Substitutions in a minibinder against a single-stranded DNA-binding protein

The target is the single-stranded DNA-binding protein of Holdemanella porci: MINRVILVGRLTKNPEIRKTPNGASICKFTLAVSRKVKAQGQPDADFISCVAWNKTADLMYQYLKKGSLIGIDGRLQTGKFTNNNGETIYTCDVMVESLQFLDKKEEAQNNDVNQEREMSYSEGGYPQW

The starting design is a 63-residue minibinder: SSEEEADEEYEEWFMQLWAILEAMLESGDGMSPQERAEAKEMMEMFMAEYEAFKAKRAARKAQ

Predicted complex (target, then binder):
């Protein structure tokens, strides 16, 4: 059956990763997706709970930070748990299947040698860093 | 207090993550044996962290 979610948004926090002893990785994160129409008294964005695994999680931890702009393609997964008050909480998370980095910062455009040389004035290499 | 707020935030995060892992294992949709084993290993690891968290929290409240 059809179940597909495609989102563009920004991370609300720096990514945090968990790894098992056998090398499986998970990253649970929240994506802020701006609303097209801003309504008074309502949030300007939707905050979407997402989960990434293994290579995707590792890449998020290595290259992303709070505010990073990404595109994701994944599937919705529902669940539930009972909280400490005995209340049933229903969950809905995007299971990320692919991720695209969308930031165009200096790091994202890093032609490493060229960028460093153009930002550094000193040929004695100090302090070019 | 801000310490209690942090404790509540962690516990909610744990519960949400646990629900995700349980739902993955229960659905069975397209999950390979390796993926099932990875999810179970994650659940074991997180439960150990959660038990340690509860013990520390209980010790603080017993003072």
């Amino acid at each position: 059956m059809i179940n597909r979610v495609i989102l563009v948004g920004r991370l609300t926090k720096n990514p945090e990763i968990r790894k098992t002893p056998n090398g499986a990785s998970i990253c649970k994160f929240t994506l802020a997706v701006s609303r097209k129409v801003k309504a008074q008294g309502q949030p300007d964005a939707d905050f979407i709970s997402c989960v990434a695994w293994n290579k995707t999680a590792d890449l998020m931890y290595q290259y992303l930070k709070k505010g990073s702009l990404i595109g994701i393609d994944g599937r919705l997964q529902t669940g539930k748990f009972t909280n400490n008050n005995g209340e049933t909480i229903y969950t809905c998370d995007v299971m990320v299947e692919s991720l695209q980095f969308l930031d165009k910062k200096e790091e994202a455009q890093n032609n490493d040698v060229n960028q460093e040389r153009e930002m550094s004035y000193s040929e004695g290499g100090y302090p070019q860093w | 207090s801000s310490e209690e707020e942090a404790d509540e935030e962690y516990e909610e995060w744990f519960m949400q993550l646990w629900a995700i892992l349980e739902a993955m294992l229960e659905s069975g949709d397209g999950m390979s044996p390796q993926e099932r084993a990875e999810a179970k290993e994650m659940m074991e690891m997180f439960m150990a962290e959660y038990e340690a968290f509860k013990a520390k929290r209980a010790a603080r409240k017993a003072q």

The site is mostly β-strand. The binder's first helix lies across target residues Lys28, Val51, Trp53, Phe81 and Met95, while its second runs along the stretch from Arg18 to Ile26. All structures and binding outcomes here come from computation, not measurement. Each variant is built on, and compared with, the incumbent, the best design up to that point.

1. What is the predicted effect of E41P on binding? Strongly negative. In the second helix, the binder's Glu41 lies against target Thr20 and Asn22 and hydrogen-bonds to both. With proline there, the binder cannot be placed reliably. Proline lacks the carboxylate and tends to break helices, and either could contribute.

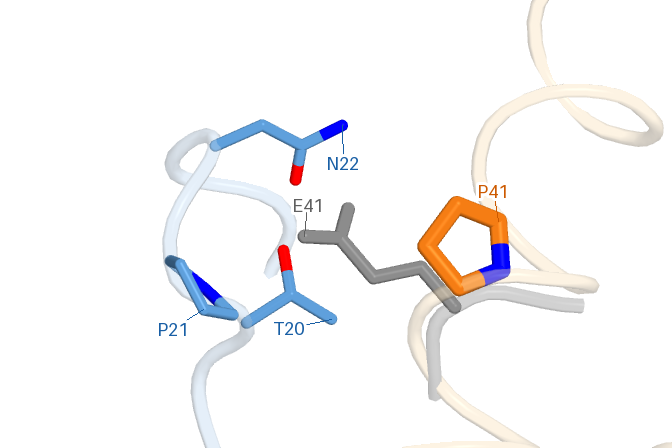
E41P beside target Thr20, Pro21 and Asn22, with the old side chain gray, the new one orange and target residues blue. Each close-up shows one of several predicted models, with close polar atoms joined by dashes; the discussion ignores those that don't recur across predictions.

2. I20V: keep or toss, for predicted binding? Either; it is about unchanged, so the incumbent stays. The binder's Ile20, in the first helix, rests against target Lys28, Val51, Asp93 and Met95, and its backbone hydrogen-bonds to Gln77. Valine gives up Lys28 and that bond but holds the rest, while binder Ala19 gains contact with target Lys80. A slightly smaller hydrophobic group seems sufficient.

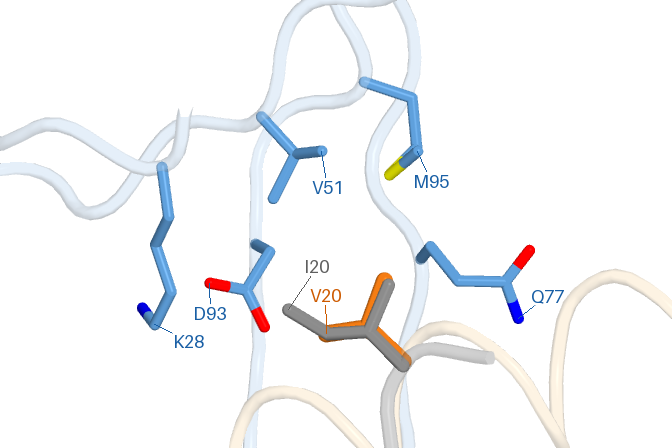
I20V among target Lys28, Val51, Gln77, Asp93 and Met95.

3. Does A39V leave the target bound more firmly than the incumbent does? Yes, more firmly by prediction, and it is carried forward. The binder's Ala39, in the second helix, only grazes target Trp53, whereas valine settles against it. The added methyl groups probably cover more of the aromatic ring, a natural partner for a nonpolar side chain.

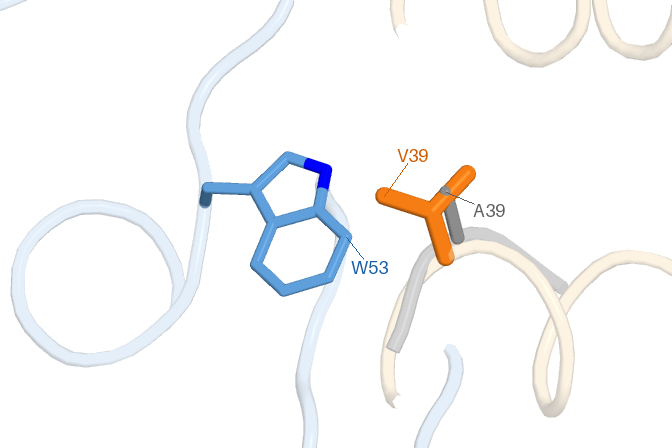
A39V beside target Trp53.

4. How does A23G affect predicted binding? Positively, so it joins A39V in the incumbent. In the first helix, the binder's Ala23 sits against target Gln77. Glycine hardly reaches that residue, and binder Ala19 also loses its packing with target Phe81. The contacts do not explain the gain, particularly as glycine usually destabilizes helices.

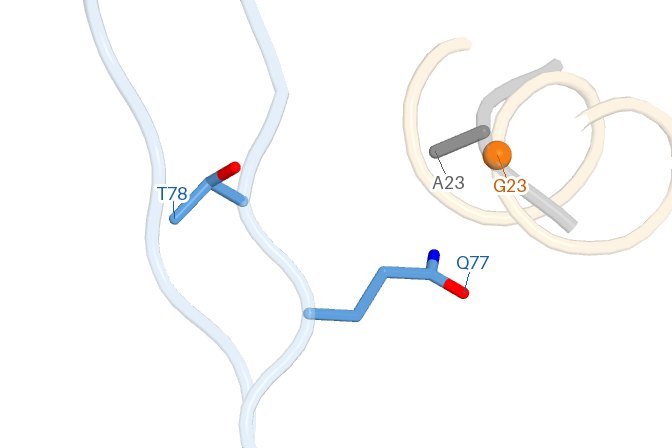
A23G beside target Gln77 and Thr78.

5. Is S27N one to keep or to toss? Either; predicted binding is much the same, and serine stays. The binder's Ser27, late in the first helix, has no lasting contact with the target. Asparagine just brushes target Gln77, while binder Trp13 loses contact with target Arg18. Neither difference appears to matter much.

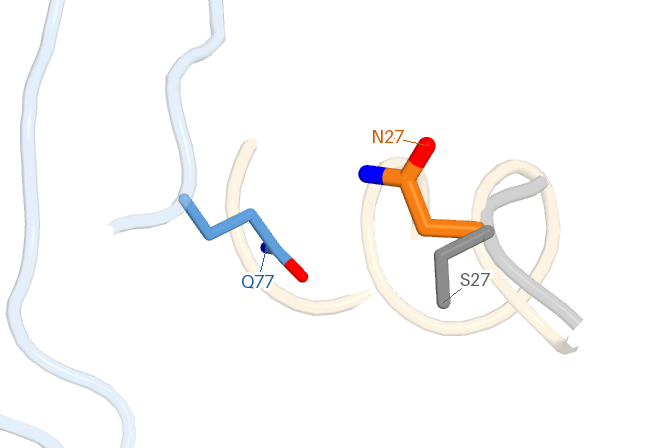
S27N near target Gln77.

6. Is the target held more firmly with M15Y? No, about as firmly in the prediction, and the incumbent stands. The binder's Met15, in the first helix, lies against target Phe81. Tyrosine preserves that contact and adds a hydrogen bond to Asn84 in a target loop. Such a bond may earn little because water can satisfy the same groups.

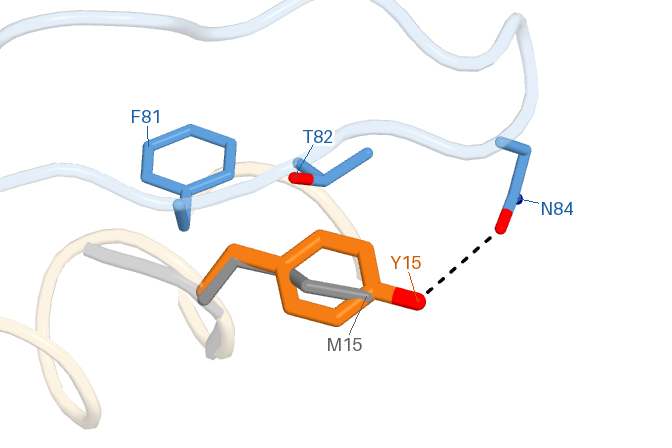
M15Y near target Phe81, Thr82 and Asn84.

7. What does E11R/E38N/V39Y do to predicted binding? It harms it severely. In the incumbent, binder Glu11 hydrogen-bonds to target Asn84, binder Glu38 touches target Ala24 and hydrogen-bonds to Asn54, and binder Val39 meets target Trp53. The variant has no dependable bound arrangement. Tyrosine might crowd Trp53, and two negative charges disappear, but no single substitution can be blamed.

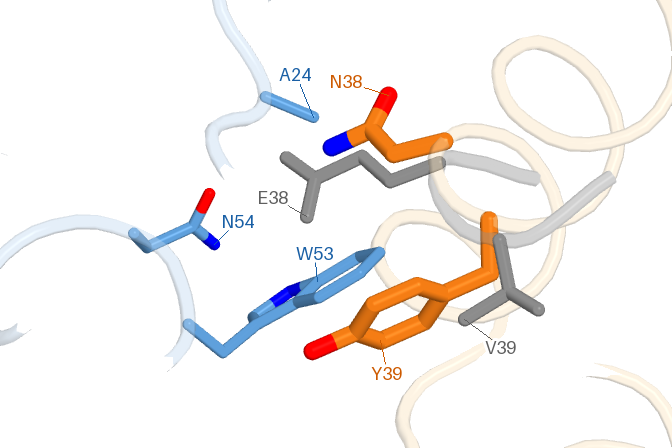
E38N and V39Y laid onto the earlier design's pose, near target Ala24, Trp53 and Asn54.

8. I20T: keep or toss? Toss; predicted binding is far worse. Threonine retains target Val51 and the backbone bond to Gln77, and adds a hydrogen bond to Asp93. However, it loses isoleucine's packing with Lys28, Asp93 and Met95, and binder Leu21 parts from target Trp53. Since the similarly sized valine is tolerated, the likely trouble is a hydroxyl where nonpolar surface is needed.

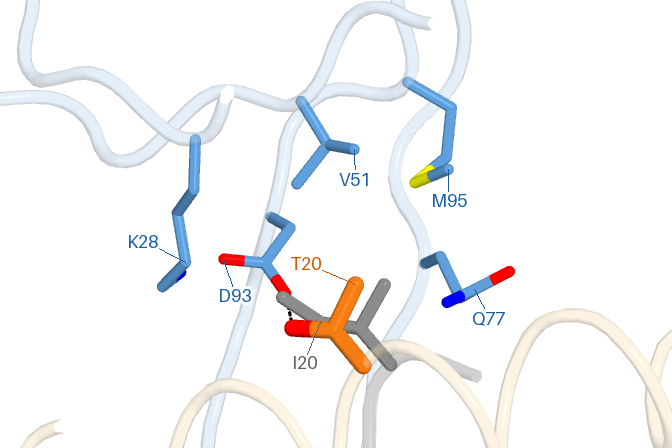
I20T among target Lys28, Val51, Gln77, Asp93 and Met95.

9. Does E35D give a firmer hold than the incumbent? No, the modelled hold is weaker. Neither glutamate nor aspartate at this position in the binder's second helix makes a persistent target contact, so the interface offers no explanation. Aspartate's lower helix propensity is one possibility.

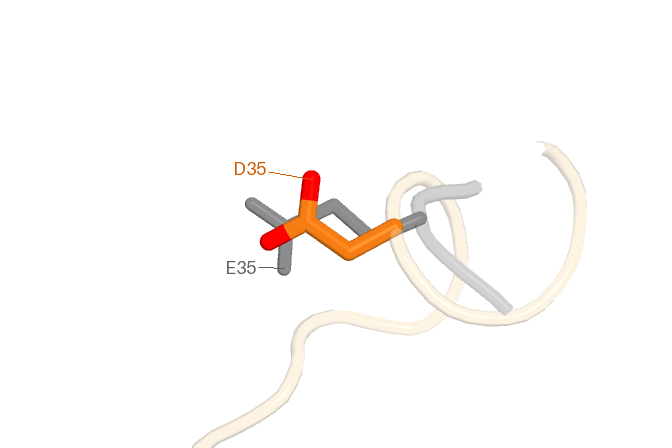
E35D, with no target residue close enough to be drawn.

10. What is the expected effect of E41F on binding? Strongly negative. Phenylalanine cannot reproduce the binder glutamate's hydrogen bonds to target Thr20 and Asn22, and no trustworthy placement emerges. Unlike proline, it is compatible with a helix, so the two results together point to the lost polar contacts, though its bulk may also hurt.

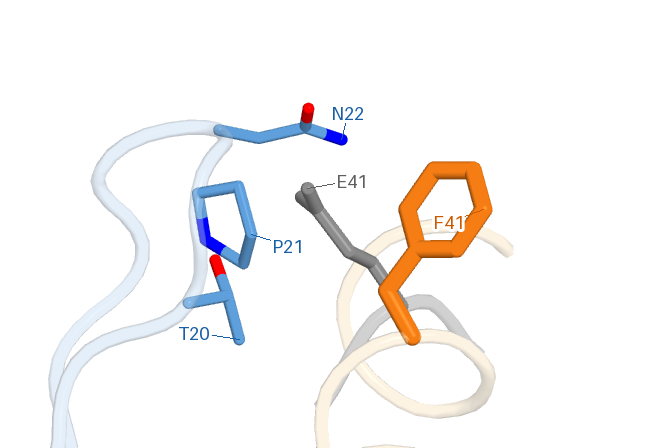
E41F beside target Thr20, Pro21 and Asn22.

11. W18M/E38D/F46L: keep or toss? Keep; predicted binding improves, and all three enter the incumbent. Binder position 18 has no stable target contact before or after. Binder Asp38 still touches target Ala24 but lacks glutamate's bond to Asn54, and binder Leu46 keeps target Arg18 but lets go of Ile26. The binder's Glu41 also loses its bond to the backbone of target Asn22. Meanwhile, binder Gln16 and Leu17 gain packing with target Lys28, and Leu17 with Ile26 too. Smaller side chains may let the first helix settle closer, but the credit cannot be divided.

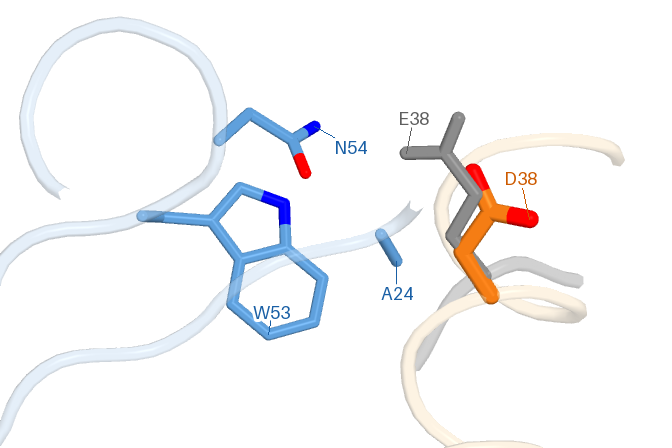
E38D near target Ala24, Trp53 and Asn54.

12. Is the target bound more firmly with L46T? No, less firmly by prediction. Threonine replaces the binder leucine's packing against target Arg18 with a hydrogen bond. Binder Leu17 picks up Arg18 but loses Ile26 and Lys28, and binder Gln16 loses its Lys28 packing. Position 46 seems better served by a nonpolar group, like leucine or the original phenylalanine, that can lie along arginine's side chain.

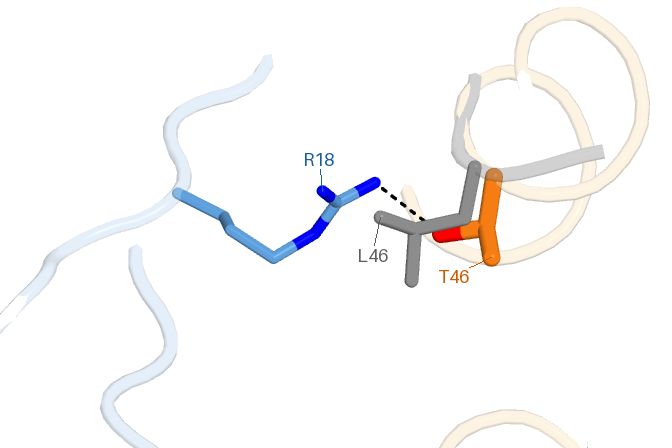
L46T beside target Arg18.

13. Which way does E49K move predicted binding? Downward. The binder's Glu49, in the second helix, forms a salt bridge with target Arg18, whereas lysine finds no steady partner. Losing that attraction is the likely cost, and lysine also brings a like charge near the arginine.

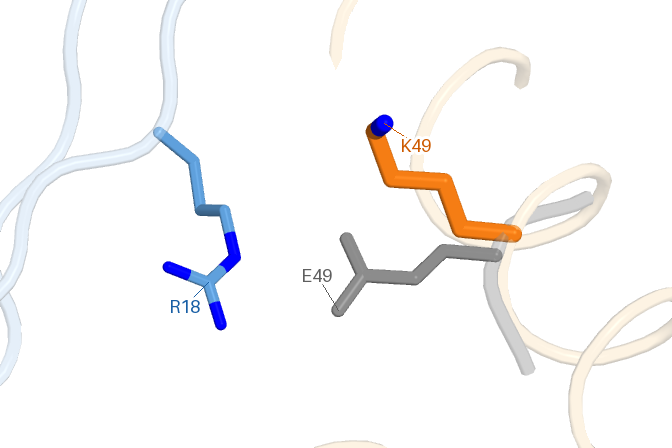
E49K near target Arg18.

14. Should M42Q be kept or tossed? Tossed; predicted binding worsens greatly. The binder's Met42, in the second helix, nestles among target Arg18, Thr20, Ala24, Ser25, Ile26 and Trp53. With glutamine the binder shifts, and this residue instead hydrogen-bonds to target Asn22 and touches the terminal Trp129. Binder Met45 and Leu46 move onto target Pro21, while binder Gln16 loses its Lys28 bond and Phe81 contact, and Leu17 leaves Ile26. An amide apparently cannot replace methionine as a hydrophobic anchor.

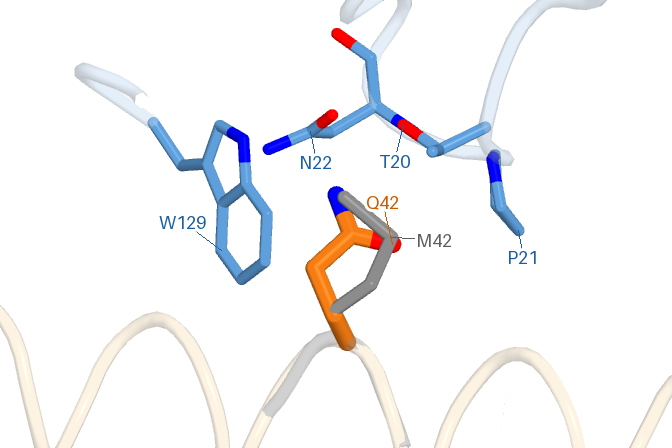
M42Q with the old binder laid onto the new pose, near target Thr20, Pro21, Asn22 and Trp129.

15. Does L21M tighten the hold on the target? No, it is predicted to be about equally firm, so leucine remains. In the binder's first helix, both side chains rest against target Ile26 and Trp53. This hydrophobic patch seems to accept a branched or an unbranched partner of similar size.

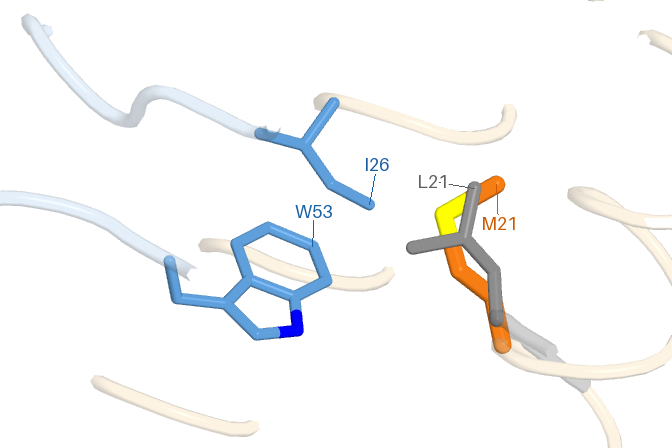
L21M beside target Ile26 and Trp53.

16. What is the predicted effect of E11Y? Neutral, and the incumbent is unchanged. Like the binder's Glu11 in the first helix, tyrosine hydrogen-bonds to target Asn84. It also lies against Asn83 and Asn84 and bonds to the backbone of Thr82. As with M15Y, extra contact with this loop brings no clear benefit, perhaps because the loop is exposed and mobile.

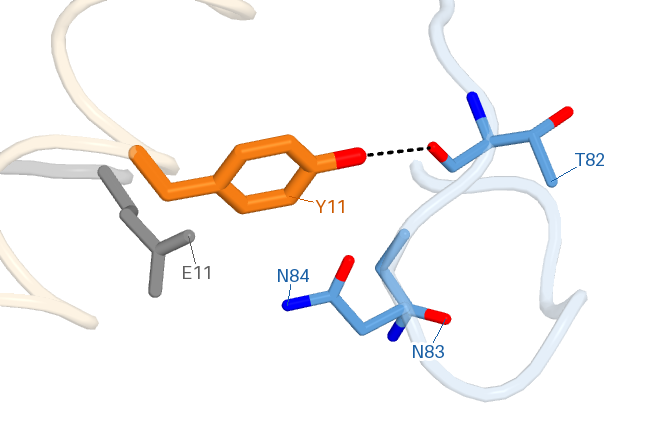
E11Y beside target Thr82, Asn83 and Asn84.

17. E49T: keep or toss, as far as binding goes? Toss; predicted binding worsens. Short, uncharged threonine gives up the binder's salt bridge to target Arg18 and makes no lasting contact in return. Since both threonine and lysine fall short, losing the bridge appears costly even without repulsion.

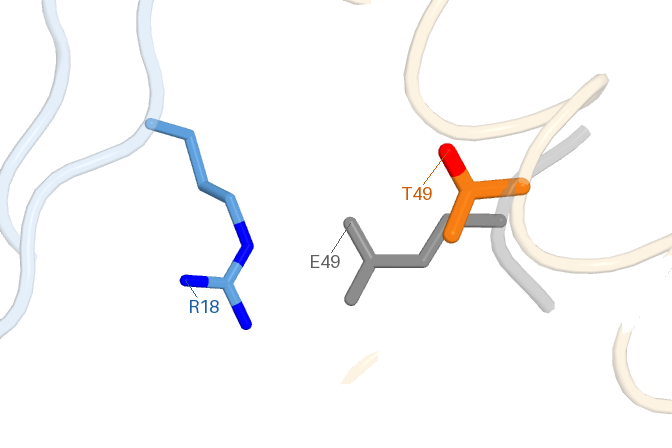
E49T near target Arg18.

18. Does E11L bind the target more firmly than the incumbent? No, about as firmly in the model, so glutamate stays. The binder's leucine only skims target Asn84 and cannot form glutamate's hydrogen bond. With acidic, aromatic and aliphatic residues all performing alike, that bond looks dispensable.

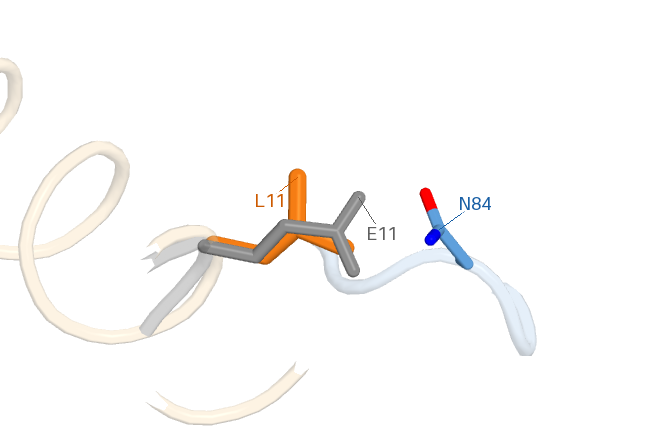
E11L near target Asn84.

19. What does A19Q do to computed binding? Essentially nothing, and it is not carried forward. The binder's Ala19, in the first helix, makes only glancing contact with target Lys80 and Phe81. Glutamine reaches target Thr91, lying against it and hydrogen-bonding to it and to Asp93. These bonds may merely repay the cost of stripping water from the polar groups.

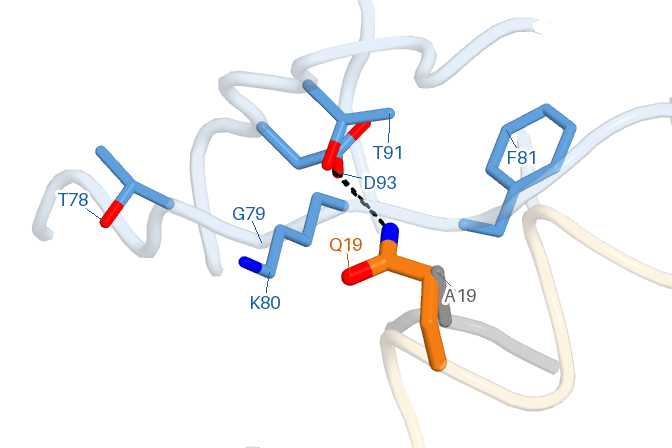
A19Q among target Thr78, Gly79, Lys80, Phe81, Thr91 and Asp93.

The best design overall carries W18M/A23G/E38D/A39V/F46L. It is predicted to bind far better than the start, with a confidently modelled interface, and its sequence is: SSEEEADEEYEEWFMQLMAILEGMLESGDGMSPQERADVKEMMEMLMAEYEAFKAKRAARKAQ

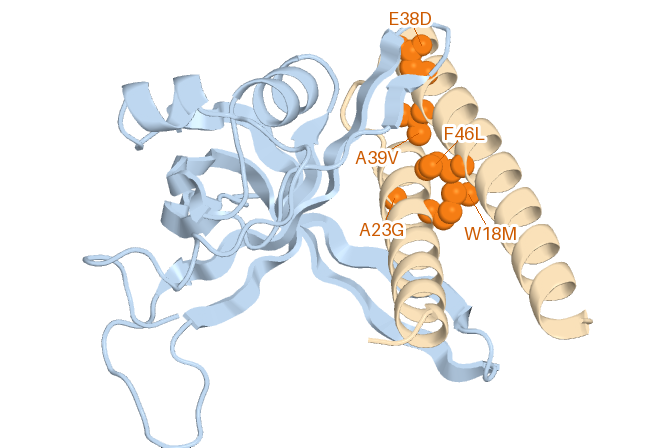
The final complex, with the target pale blue, the binder pale orange and side chains that differ from the start as orange spheres.

The predictions favor a hydrophobic center. Binder position 42 does best with methionine between target Thr20, Ile26 and Trp53, and position 20 with isoleucine or valine over Val51 and Met95. Valine at binder position 39 and leucine or methionine at 21 cover target Trp53, while leucine at 46 lies along Arg18. Around this center, the predictions favor two binder glutamates: Glu41 to hydrogen-bond with target Thr20 and Asn22, and Glu49 to pair with Arg18. They also prefer glycine to alanine at binder position 23, for reasons the contacts leave open.

The changes to avoid, on these predictions, are polar side chains at binder positions 20, 42 and 46, even when they form new hydrogen bonds, along with replacing Glu41 or Glu49 and shortening Glu35 to aspartate. Additional hydrogen bonds from binder positions 11, 15 and 19 are tolerated but bring no clear predicted gain.